Designing a nanobody against MepK

An arginine projects from a helix of MepK, a peptidoglycan L,D-endopeptidase from Escherichia coli O6:H1, and offers a binder both a charged tip and a long stem to lean on. The binder here is a 118-residue nanobody. All structures and binding outcomes below are computed, not measured.

Target sequence: TLSTPRPRILTLNNLHTGESIKAEFFDGRGYIQEELAKLNHFFRDYRANKIKSIDPGLFDQLYRLQGLLGTRKPVQLISGYRSIDTNNELRARSRGVAKKSYHTKGQAMDFHIEGIALSNIRKAALSMRAGGVGYYPRSNFVHIDTGPARHW

Starting nanobody: EVQLVESGGGLVQPGGSLTLSCAASGSVSSIAFMAWYRQAPGKKRELVAGILRSGIANYADSVKGRFTISRDNAKNSVYLQMNSLRAEDTAVYYCAVELYENGSKLHWGQGTLVTVSS

Structure prediction before any mutation:
Amino acid sequence: TLSTPRPRILTLNNLHTGESIKAEFFDGRGYIQEELAKLNHFFRDYRANKIKSIDPGLFDQLYRLQGLLGTRKPVQLISGYRSIDTNNELRARSRGVAKKSYHTKGQAMDFHIEGIALSNIRKAALSMRAGGVGYYPRSNFVHIDTGPARHW
Amino acid sequence: EVQLVESGGGLVQPGGSLTLSCAASGSVSSIAFMAWYRQAPGKKRELVAGILRSGIANYADSVKGRFTISRDNAKNSVYLQMNSLRAEDTAVYYCAVELYENGSKLHWGQGTLVTVSS
């Protein structure tokens, strides 16, 4: 068979909205647009209530990452899409927010997984060489994105 | 650490109005986002309204057009004007702020009860 072997499912909790989602965004042959739309809403800029289409490659990275970690625990989403207005506000109050953030392109997320050491999440993300990986132990999250492979 | 003190809750008849207030003190220099959440019996805590330091505001669909959030940056305070209250607005309302050190953690007030009943 030419298809990928399995459906891809993500389960997440949004730490700022209180929402939960279980989304089968890939059915084994292609992306499911209704499920992607649910994820886009879930990943929205909750501060400004703005929605952007999230790069489906980000969801694929997360799915692969969970496979490497051997976990089915829900992903704890801290930040997904950031509108330009939100990003500018964050830059004014935080030294770690870039002007041209992949969060503003719908290509990044900040997250952790309960019961999994953050350093292990970082190591697994780095092994994928699939995009940017940021490590923020004081704030208890890892950043991943679909930009050029790099880390910090 | 930041401390949040809510006030303004109470019993009100359907169609009535209340104003909730919340003052932040302590380590307030990093606050960019202030918000009101609510938790009704048997339900998860949900975001009701939030406001950025610039004044950009967001509302849950269930309260849009009836509730107005505002903030006073000089006093590090946030307000929720609740109009046209309904029985389903009955909940404990919590003030929350994000203290930014990239990726922000929510800090919560103690909550104030709003009961909408005849």
């Amino acid at each position: 068979t030419l298809s990928t072997p399995r459906p891809r499912i993500l389960t997440l909790n949004n730490l700022h909205t209180g929402e939960s989602i279980k989304a089968e965004f890939f059915d084994g042959r292609g992306y499911i647009q209704e499920e992607l739309a649910k994820l886009n809403h879930f990943f929205r800029d909750y501060r400004a209530n703005k929605i952007k289409s999230i790069d489906p490659g980000l969801f694929d990275q997360l799915y692969r990452l969970q496979g490497l970690l051997g976990t089915r625990k829900p992903v704890q989403l801290i930040s997904g899409y950031r509108s330009i207005d939100t990003n500018n506000e964050l830059r004014a109050r935080s030294r770690g927010v870039a002007k041209k953030s992949y969060h503003t392109k719908g290509q990044a997320m900040d997250f952790h997984i309960e019961g999994i050491a953050l350093s292990n999440i970082r190591k697994a993300a780095l092994s994928m060489r699939a995009g940017g990986v940021g490590y923020y132990p004081r704030s208890n999250f890892v950043h991943i994105d679909t930009g050029p492979a790099r880390h910090w | 650490e930041v401390q949040l003190v809510e006030s303004g809750g109470g019993l009100v008849q359907p169609g009535g109005s209340l104003t909730l207030s919340c003052a932040a003190s302590g380590s307030v220099s990093s606050i960019a986002f202030m918000a009101w959440y609510r938790q009704a019996p048997g339900k998860k805590r949900e975001l009701v309204a939030g406001i950025l330091r610039s004044g950009i505001a967001n509302y849950a669909d269930s309260v849009k057009g009836r509730f107005t959030i505002s903030r006073d940056n000089a006093k590090n305070s946030v307000y929720l004007q609740m109009n046209s209250l309904r029985a389903e607005d009955t909940a404990v309302y919590y003030c929350a702020v994000e203290l930014y050190e990239n990726g922000s953690k929510l800090h919560w007030g103690q909550g104030t009860l709003v009961t909408v009943s005849s």

Numbering runs sequentially along each chain, not by an antibody scheme. That arginine is target Arg93, which shares its helix with Glu89 and Leu90; the site also includes target loops bearing His16, Tyr46 and Arg47. Mutations are always in the binder, and each variant is compared with its parent, the best design so far.

1. This variant has serine in place of Tyr100 and isoleucine in place of Gly103, both in CDR3. Tyr100 rests on target Leu90, while Gly103 only grazes target His16, Ile78 and Phe141. Is the variant predicted to bind more tightly than the starting design? Yes, more tightly, and it becomes the parent. Ile103 takes over Leu90, while Ser100 meets target Arg93 and makes a backbone hydrogen bond with Ser94. Hydrophobic packing by Ile103 may help, though neither mutation is isolated.

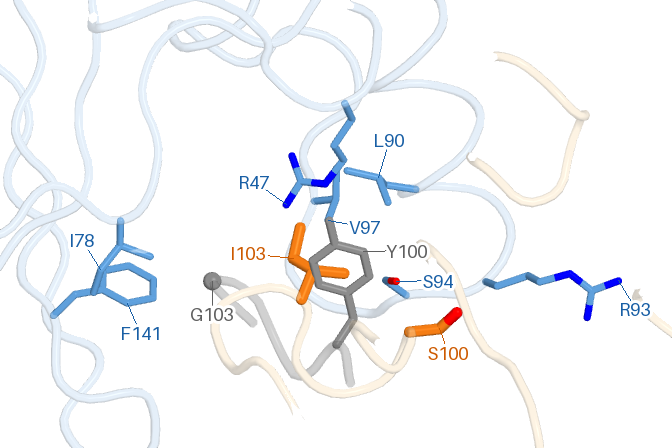
Serine in place of Tyr100 and isoleucine in place of Gly103 near target Leu90, Arg93 and Ser94, with old side chains gray, new ones orange and target residues blue. Throughout, dashed lines are the polar contacts of just the one model drawn; the text goes by what most predictions agree on, which may be fewer bonds.

2. Methionine goes in place of Asn58 in CDR2, and leucine in place of Asn102 in CDR3. Asn58 hydrogen-bonds to target Asn49 and the Tyr46 backbone, and Asn102 to target Ser139. Is this a stronger or a weaker predicted binder than the parent? A far weaker one. Met58 lies against target Arg47, Leu102 hardly reaches Ser139, and the nanobody shifts position. Losing the amides' hydrogen bonds is a likely cause.

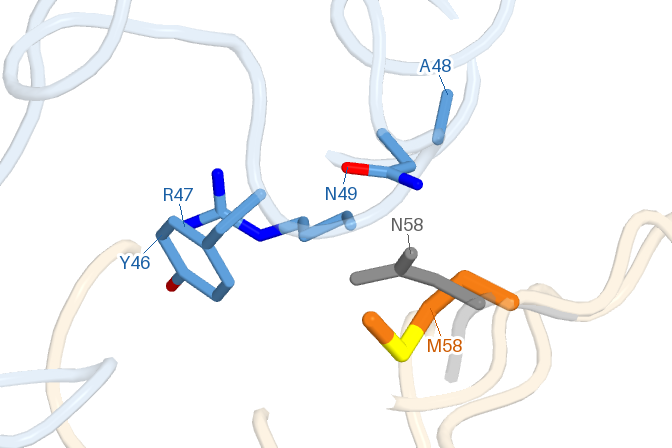
Methionine in place of Asn58, near target Tyr46, Arg47 and Asn49.

3. Threonine stands in place of Ile103, which rests on target Leu90. Is this variant expected to outperform the parent at binding? No, it underperforms. Thr103 still touches Leu90 and adds a backbone hydrogen bond with target His16, but a smaller, more polar side chain probably covers the leucine less well.

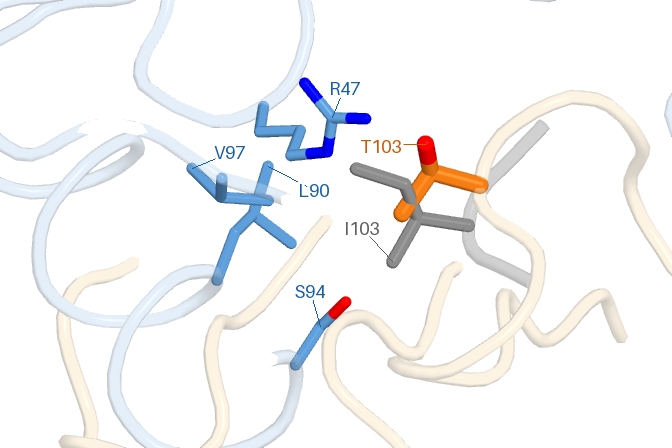
Threonine in place of Ile103, near target Leu90 and Val97.

4. Glutamate goes in place of Arg53, a CDR2 residue that lies against the like-charged target Arg93 and bonds through its backbone to target Glu89. Relative to the parent, is predicted binding tighter or looser? Slightly tighter, and the mutation is kept. Glu53 retains the backbone bond and forms a salt bridge with Arg93. Trading repulsion for attraction plausibly gives a small benefit in this parent.

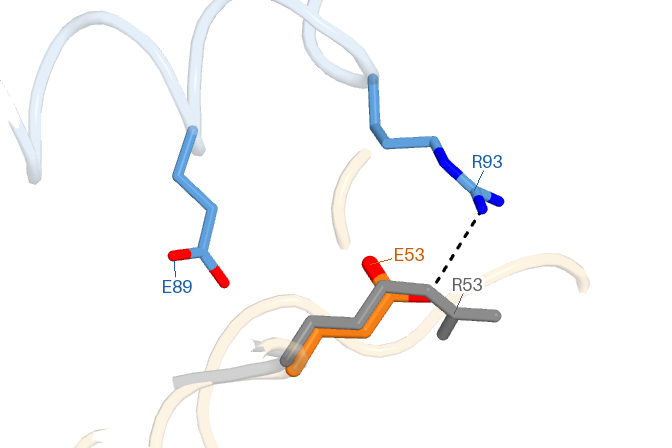
Glutamate in place of Arg53, beside target Glu89 and Arg93.

5. This variant has tyrosine in place of Ser30 in CDR1 and threonine in place of Ser100. Ser30 skims target Arg93, while Ser100 contacts target Arg93 and Ser94. Is it predicted to bind more tightly than the parent? No, about as tightly, so the parent stays. Tyr30 lies along Arg93 and hydrogen-bonds to it, and Thr100 repeats serine's contacts. The added contacts bring no evident gain.

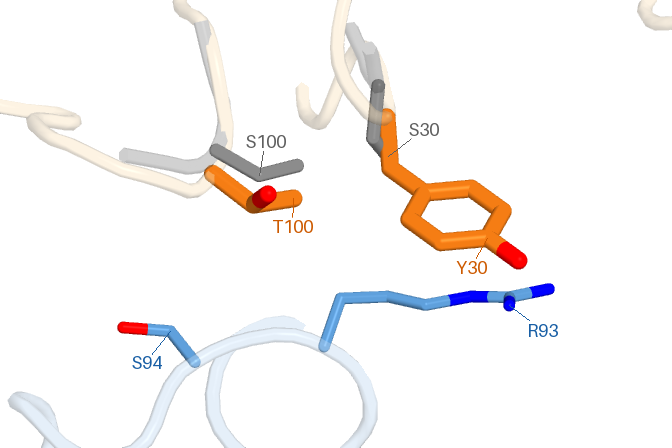
Tyrosine in place of Ser30 and threonine in place of Ser100, near target Arg93 and Ser94.

6. Tyrosine goes in place of Ser104, a CDR3 residue that touches target Phe141 and makes a backbone hydrogen bond with target His16. Which better describes the modelled variant, a stronger binder or a weaker one? A slightly stronger binder, and the new parent. Tyr104 keeps those contacts and also reaches target Ile78 and Ser139. Its ring probably covers a largely hydrophobic patch that serine is too short to span.

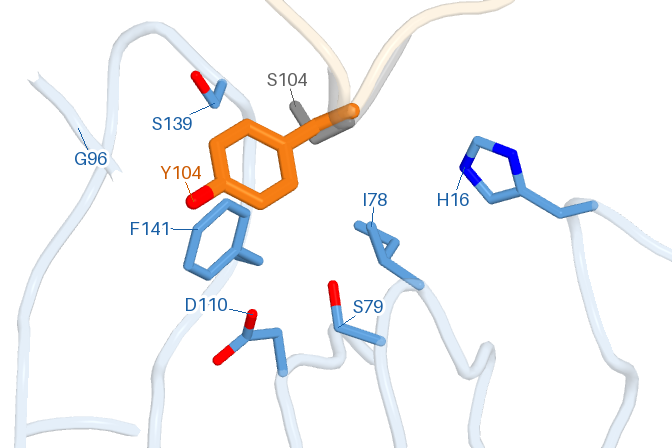
Tyrosine in place of Ser104, near target His16, Ile78, Ser139 and Phe141.

7. Tryptophan stands in place of Phe33, which sits in CDR1 against target Tyr46 and Arg47. Does the variant outperform the parent in predicted binding? Yes, slightly, and it is carried forward. Trp33 has the same partners, so its broader ring may simply cover them more fully.

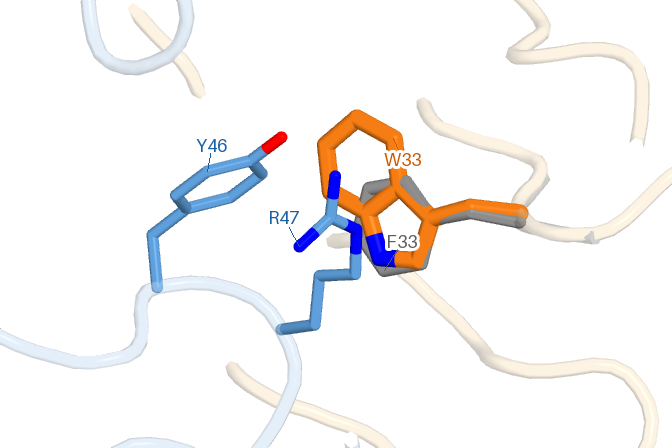
Tryptophan in place of Phe33, beside target Tyr46 and Arg47.

8. Tyrosine goes in place of Glu53, which pairs with target Arg93 but also sits near the negative target Glu89. Is the variant expected to be a tighter or a looser binder? Neither; predicted affinity roughly matches the parent's, and Glu53 stays. Tyr53 keeps the backbone bond to Glu89 and rests on Arg93. Losing the salt bridge may be offset by losing the repulsion.

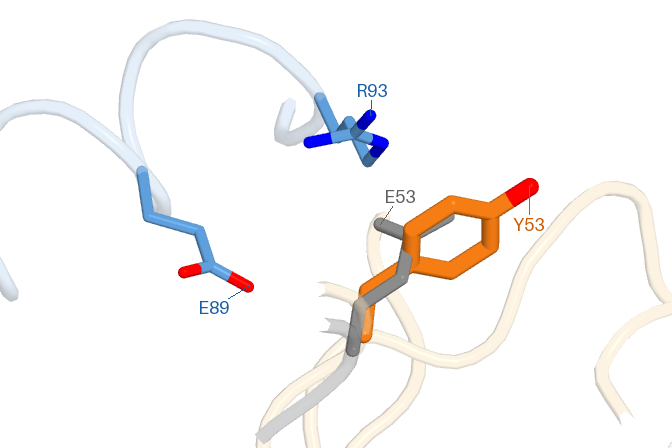
Tyrosine in place of Glu53, beside target Glu89 and Arg93.

9. Lysine stands in place of Ile103, the residue covering target Leu90. Is the variant predicted to bind more tightly than the parent? No, far less tightly. Lys103 touches target Val97 instead, and backbone hydrogen bonds from binder Ser100 and Tyr104 to the target disappear. A flexible, charged side chain seems ill suited to this hydrophobic spot and may unsettle CDR3.

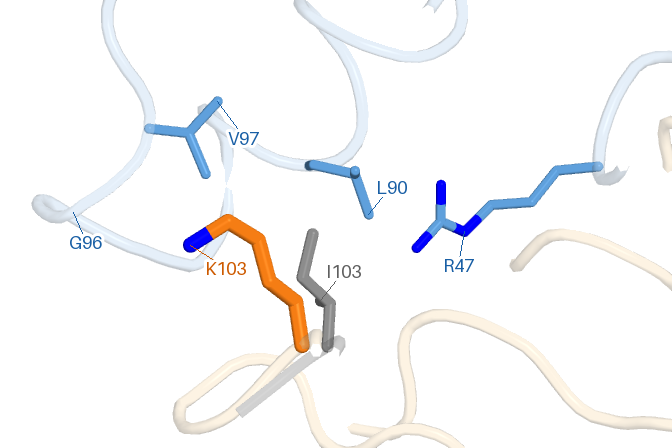
Lysine in place of Ile103, near target Leu90 and Val97.

10. This variant has arginine in place of Glu53 and methionine in place of Glu98 in CDR3. Glu53 pairs with target Arg93; Glu98 pairs with target Arg47 and hydrogen-bonds to His16 and Tyr46. Is it a stronger or a weaker predicted binder? A far weaker one. Arg53 faces the like-charged Arg93, Met98 touches only Arg47, and binder Tyr104 loses much of its hold. Removing the salt bridges together may be responsible, but the mutations' effects cannot be separated.

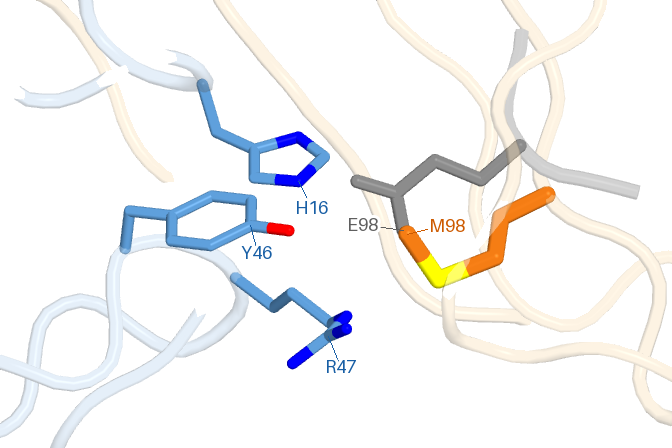
Methionine in place of Glu98, near target His16, Tyr46 and Arg47.

11. Alanine goes in place of Asn58, methionine in place of Glu98 and tyrosine in place of Ser100. On the target, Asn58 contacts Tyr46 and Asn49, Glu98 holds His16, Tyr46 and Arg47, and Ser100 meets Arg93 and Ser94. Is the variant expected to outperform the parent at binding? Yes, slightly, and all three mutations are kept. Ala58 fits against target Ala48 and Asn49, Met98 lies against glutamate's former partners, and Tyr100 adds target Leu90. Nonpolar packing may compensate for the lost polar bonds, though no single mutation can be credited.

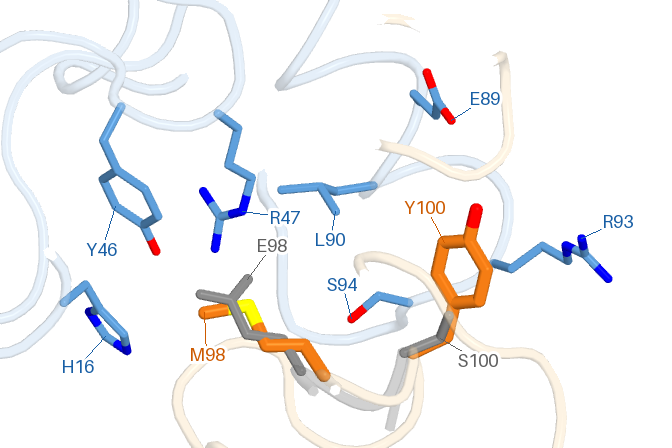
Methionine in place of Glu98 and tyrosine in place of Ser100, near target Tyr46, Arg47, Leu90 and Arg93.

12. Asparagine stands in place of Ser54 in CDR2, and tryptophan in place of Ile103. Ser54 hydrogen-bonds to target Glu89; Ile103 touches target Leu90 and Val97 and bonds through its backbone to Arg47. Is predicted binding tighter or looser than the parent's? Far looser. Asn54 loses the backbone bond to Glu89, and Trp103 loses that to Arg47 while spreading to target Ser79 and Phe141. The bulky ring may distort the fit despite touching more, although Asn54 could share the blame.

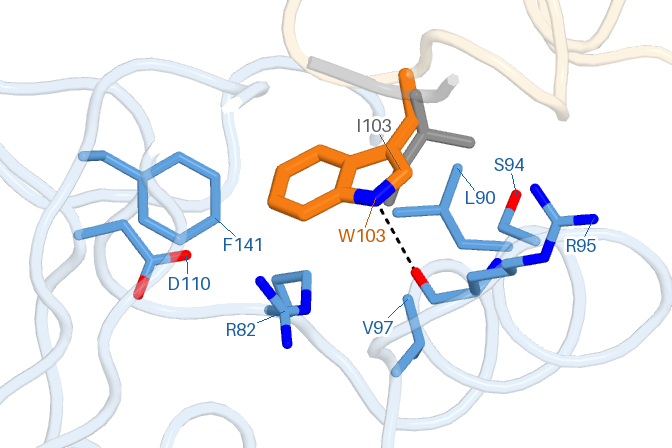
Tryptophan in place of Ile103, near target Leu90, Val97 and Phe141.

13. Leucine goes in place of Met98, which nestles against target His16, Tyr46 and Arg47. Is the variant predicted to bind more tightly than the parent? No, about as tightly, and Met98 stays. Leu98 only brushes those residues, suggesting that close packing here contributes little.

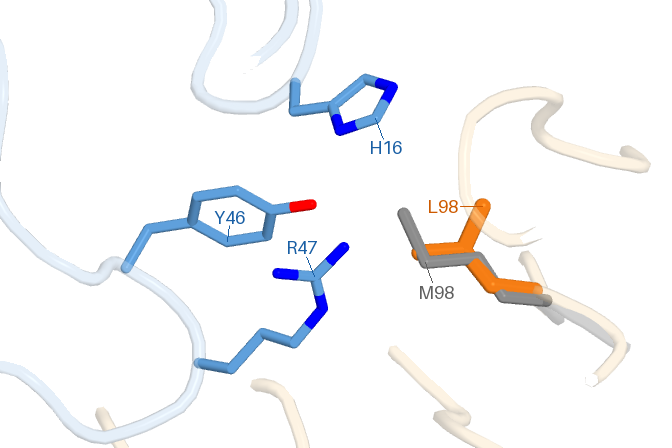
Leucine in place of Met98, near target His16, Tyr46 and Arg47.

14. Arginine stands in place of Glu53, the salt-bridge partner of target Arg93, this time alone. Which better describes the modelled variant, a stronger binder or a weaker one? Neither; it binds about equivalently, and Glu53 stays. Arg53 keeps the backbone bond to target Glu89 and lies against Arg93. With both a negative and a positive neighbour, this position probably has only a weak charge preference that depends on the parent.

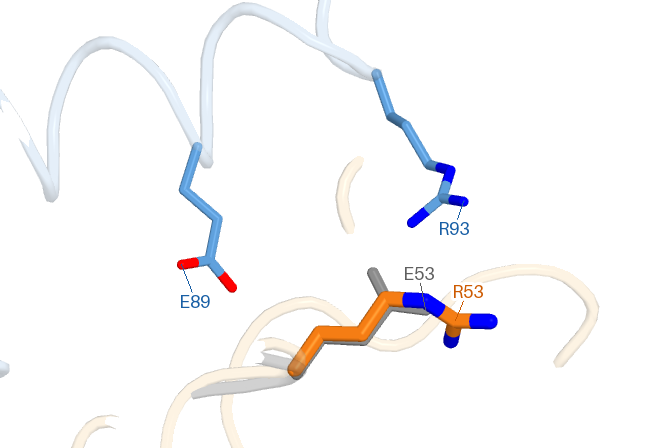
Arginine in place of Glu53, beside target Glu89 and Arg93.

15. This variant has glycine in place of Ser30, aspartate in place of Ala32 in CDR1, and arginine in place of Glu53. Ser30 and Glu53 both engage target Arg93, while Ala32 grazes target Leu90. Does it outperform the parent in predicted binding? No, it underperforms by a wide margin. Gly30 makes no lasting contact, Asp32 sits near the negative target Glu89, and Arg53 near the positive Arg93. Since Arg53 alone is tolerated, the CDR1 mutations or the combination are probably at fault.

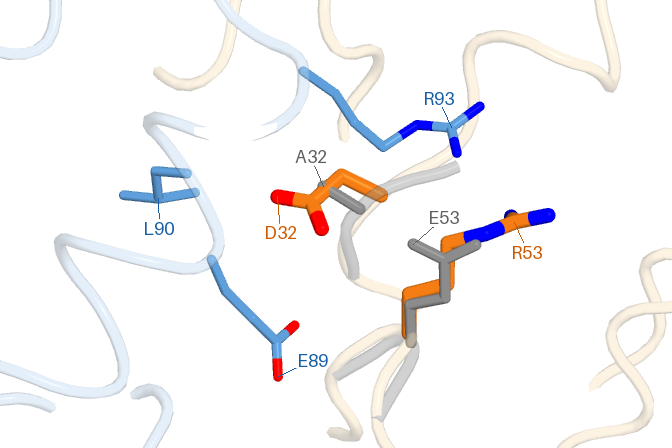
Aspartate in place of Ala32 and arginine in place of Glu53, near target Glu89, Leu90 and Arg93.

16. Glutamate goes in place of Trp33 and serine in place of Tyr100. Trp33 covers target Tyr46 and Arg47, and Tyr100 covers target Leu90 and Arg93. Is the variant expected to be a tighter or a looser binder? Much looser. Glu33 hydrogen-bonds to Tyr46 and forms a salt bridge with Arg47, while Ser100 retains only Arg93. The new polar bonds apparently cannot replace aromatic packing. Earlier parents carry Ser100, which casts suspicion on Glu33 without isolating it.

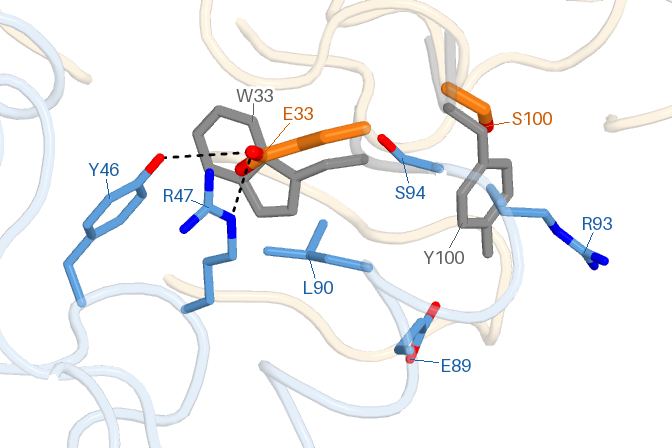
Glutamate in place of Trp33 and serine in place of Tyr100, near target Tyr46, Arg47, Leu90 and Arg93.

17. Tryptophan stands in place of Met98 and leucine in place of Tyr100. Met98 contacts target His16, Tyr46 and Arg47; Tyr100 contacts target Leu90, Arg93 and Ser94. Is the variant predicted to bind more tightly than the parent? No, far less tightly. Trp98 touches Arg47 and Leu90, and Leu100 keeps only Arg93. Tryptophan may be too large here and displace its neighbours, but either mutation could contribute.

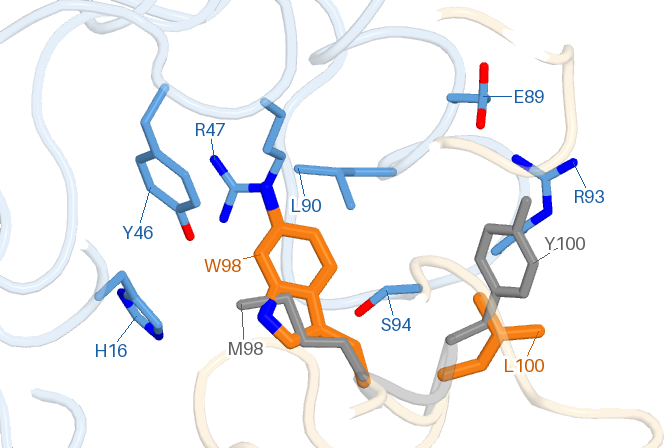
Tryptophan in place of Met98 and leucine in place of Tyr100, near target Arg47, Leu90 and Arg93.

18. Leucine goes in place of Tyr59 in CDR2, and tryptophan in place of Tyr100. Tyr59 bonds through its backbone to target Asn49, while Tyr100 engages target Leu90, Arg93 and Ser94. Is this a stronger or a weaker predicted binder? Neither; it is about equivalent, and the parent stays. Leu59 preserves the backbone bond. Trp100 loses the hydrogen bond to Ser94 but lies across target Glu89, Leu90, Arg93 and Ser94, suggesting that another aromatic ring can serve.

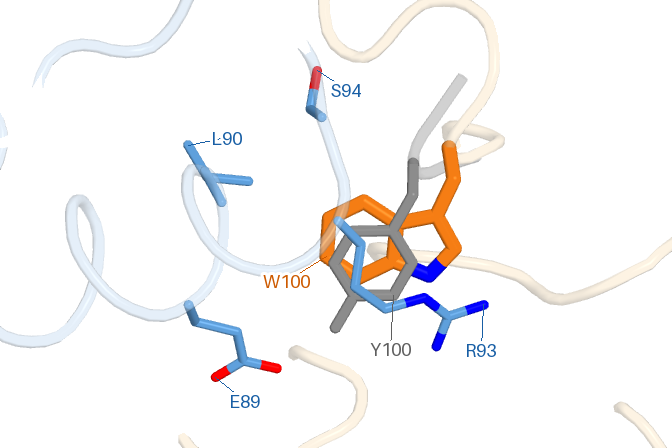
Tryptophan in place of Tyr100, near target Glu89, Leu90, Arg93 and Ser94.

The best design overall is variant 11, which has a confidently modelled interface and is predicted to bind far better than the start. It differs by Trp33, Glu53, Ala58, Met98, Ile103 and Tyr104, with the original Tyr100 restored.

Final sequence: EVQLVESGGGLVQPGGSLTLSCAASGSVSSIAWMAWYRQAPGKKRELVAGILESGIAAYADSVKGRFTISRDNAKNSVYLQMNSLRAEDTAVYYCAVMLYENIYKLHWGQGTLVTVSS

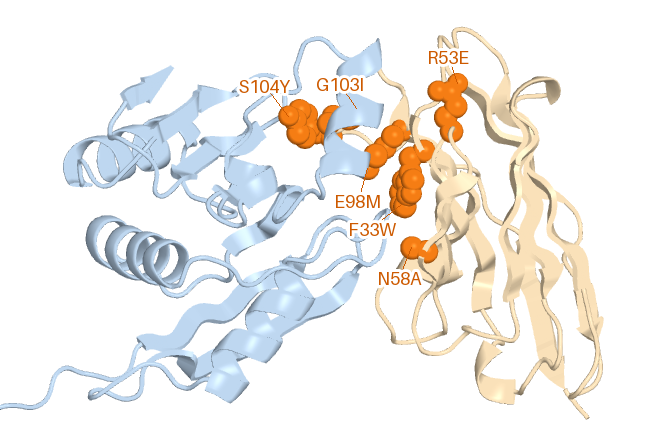
The final complex, with the target pale blue, the binder pale orange and side chains that differ from the start as orange spheres.

The predictions favor a binder that covers this site with well-sized hydrophobic and aromatic side chains. The clearest preference is isoleucine at binder position 103, against target Leu90 and Val97. Smaller gains come from tyrosine at 104, over target Ile78 and Phe141, and tryptophan at 33, over target Tyr46 and Arg47. Tyrosine or tryptophan at 100 appears to suit the target helix, and methionine or leucine serves at 98. Position 53 accepts glutamate, tyrosine or arginine, with at most a slight edge for glutamate. Hydrogen bonds from binder positions 53 and 54 to target Glu89, and from the framework to target His16, Thr17 and Ser20, accompany this packing.

The predictions disfavor threonine and especially lysine at 103. Less certainly, because the evidence comes from combined mutations, they argue against tryptophan at 98 or 103, acidic residues at 32 or 33, and large nonpolar residues at 58 and 102 together.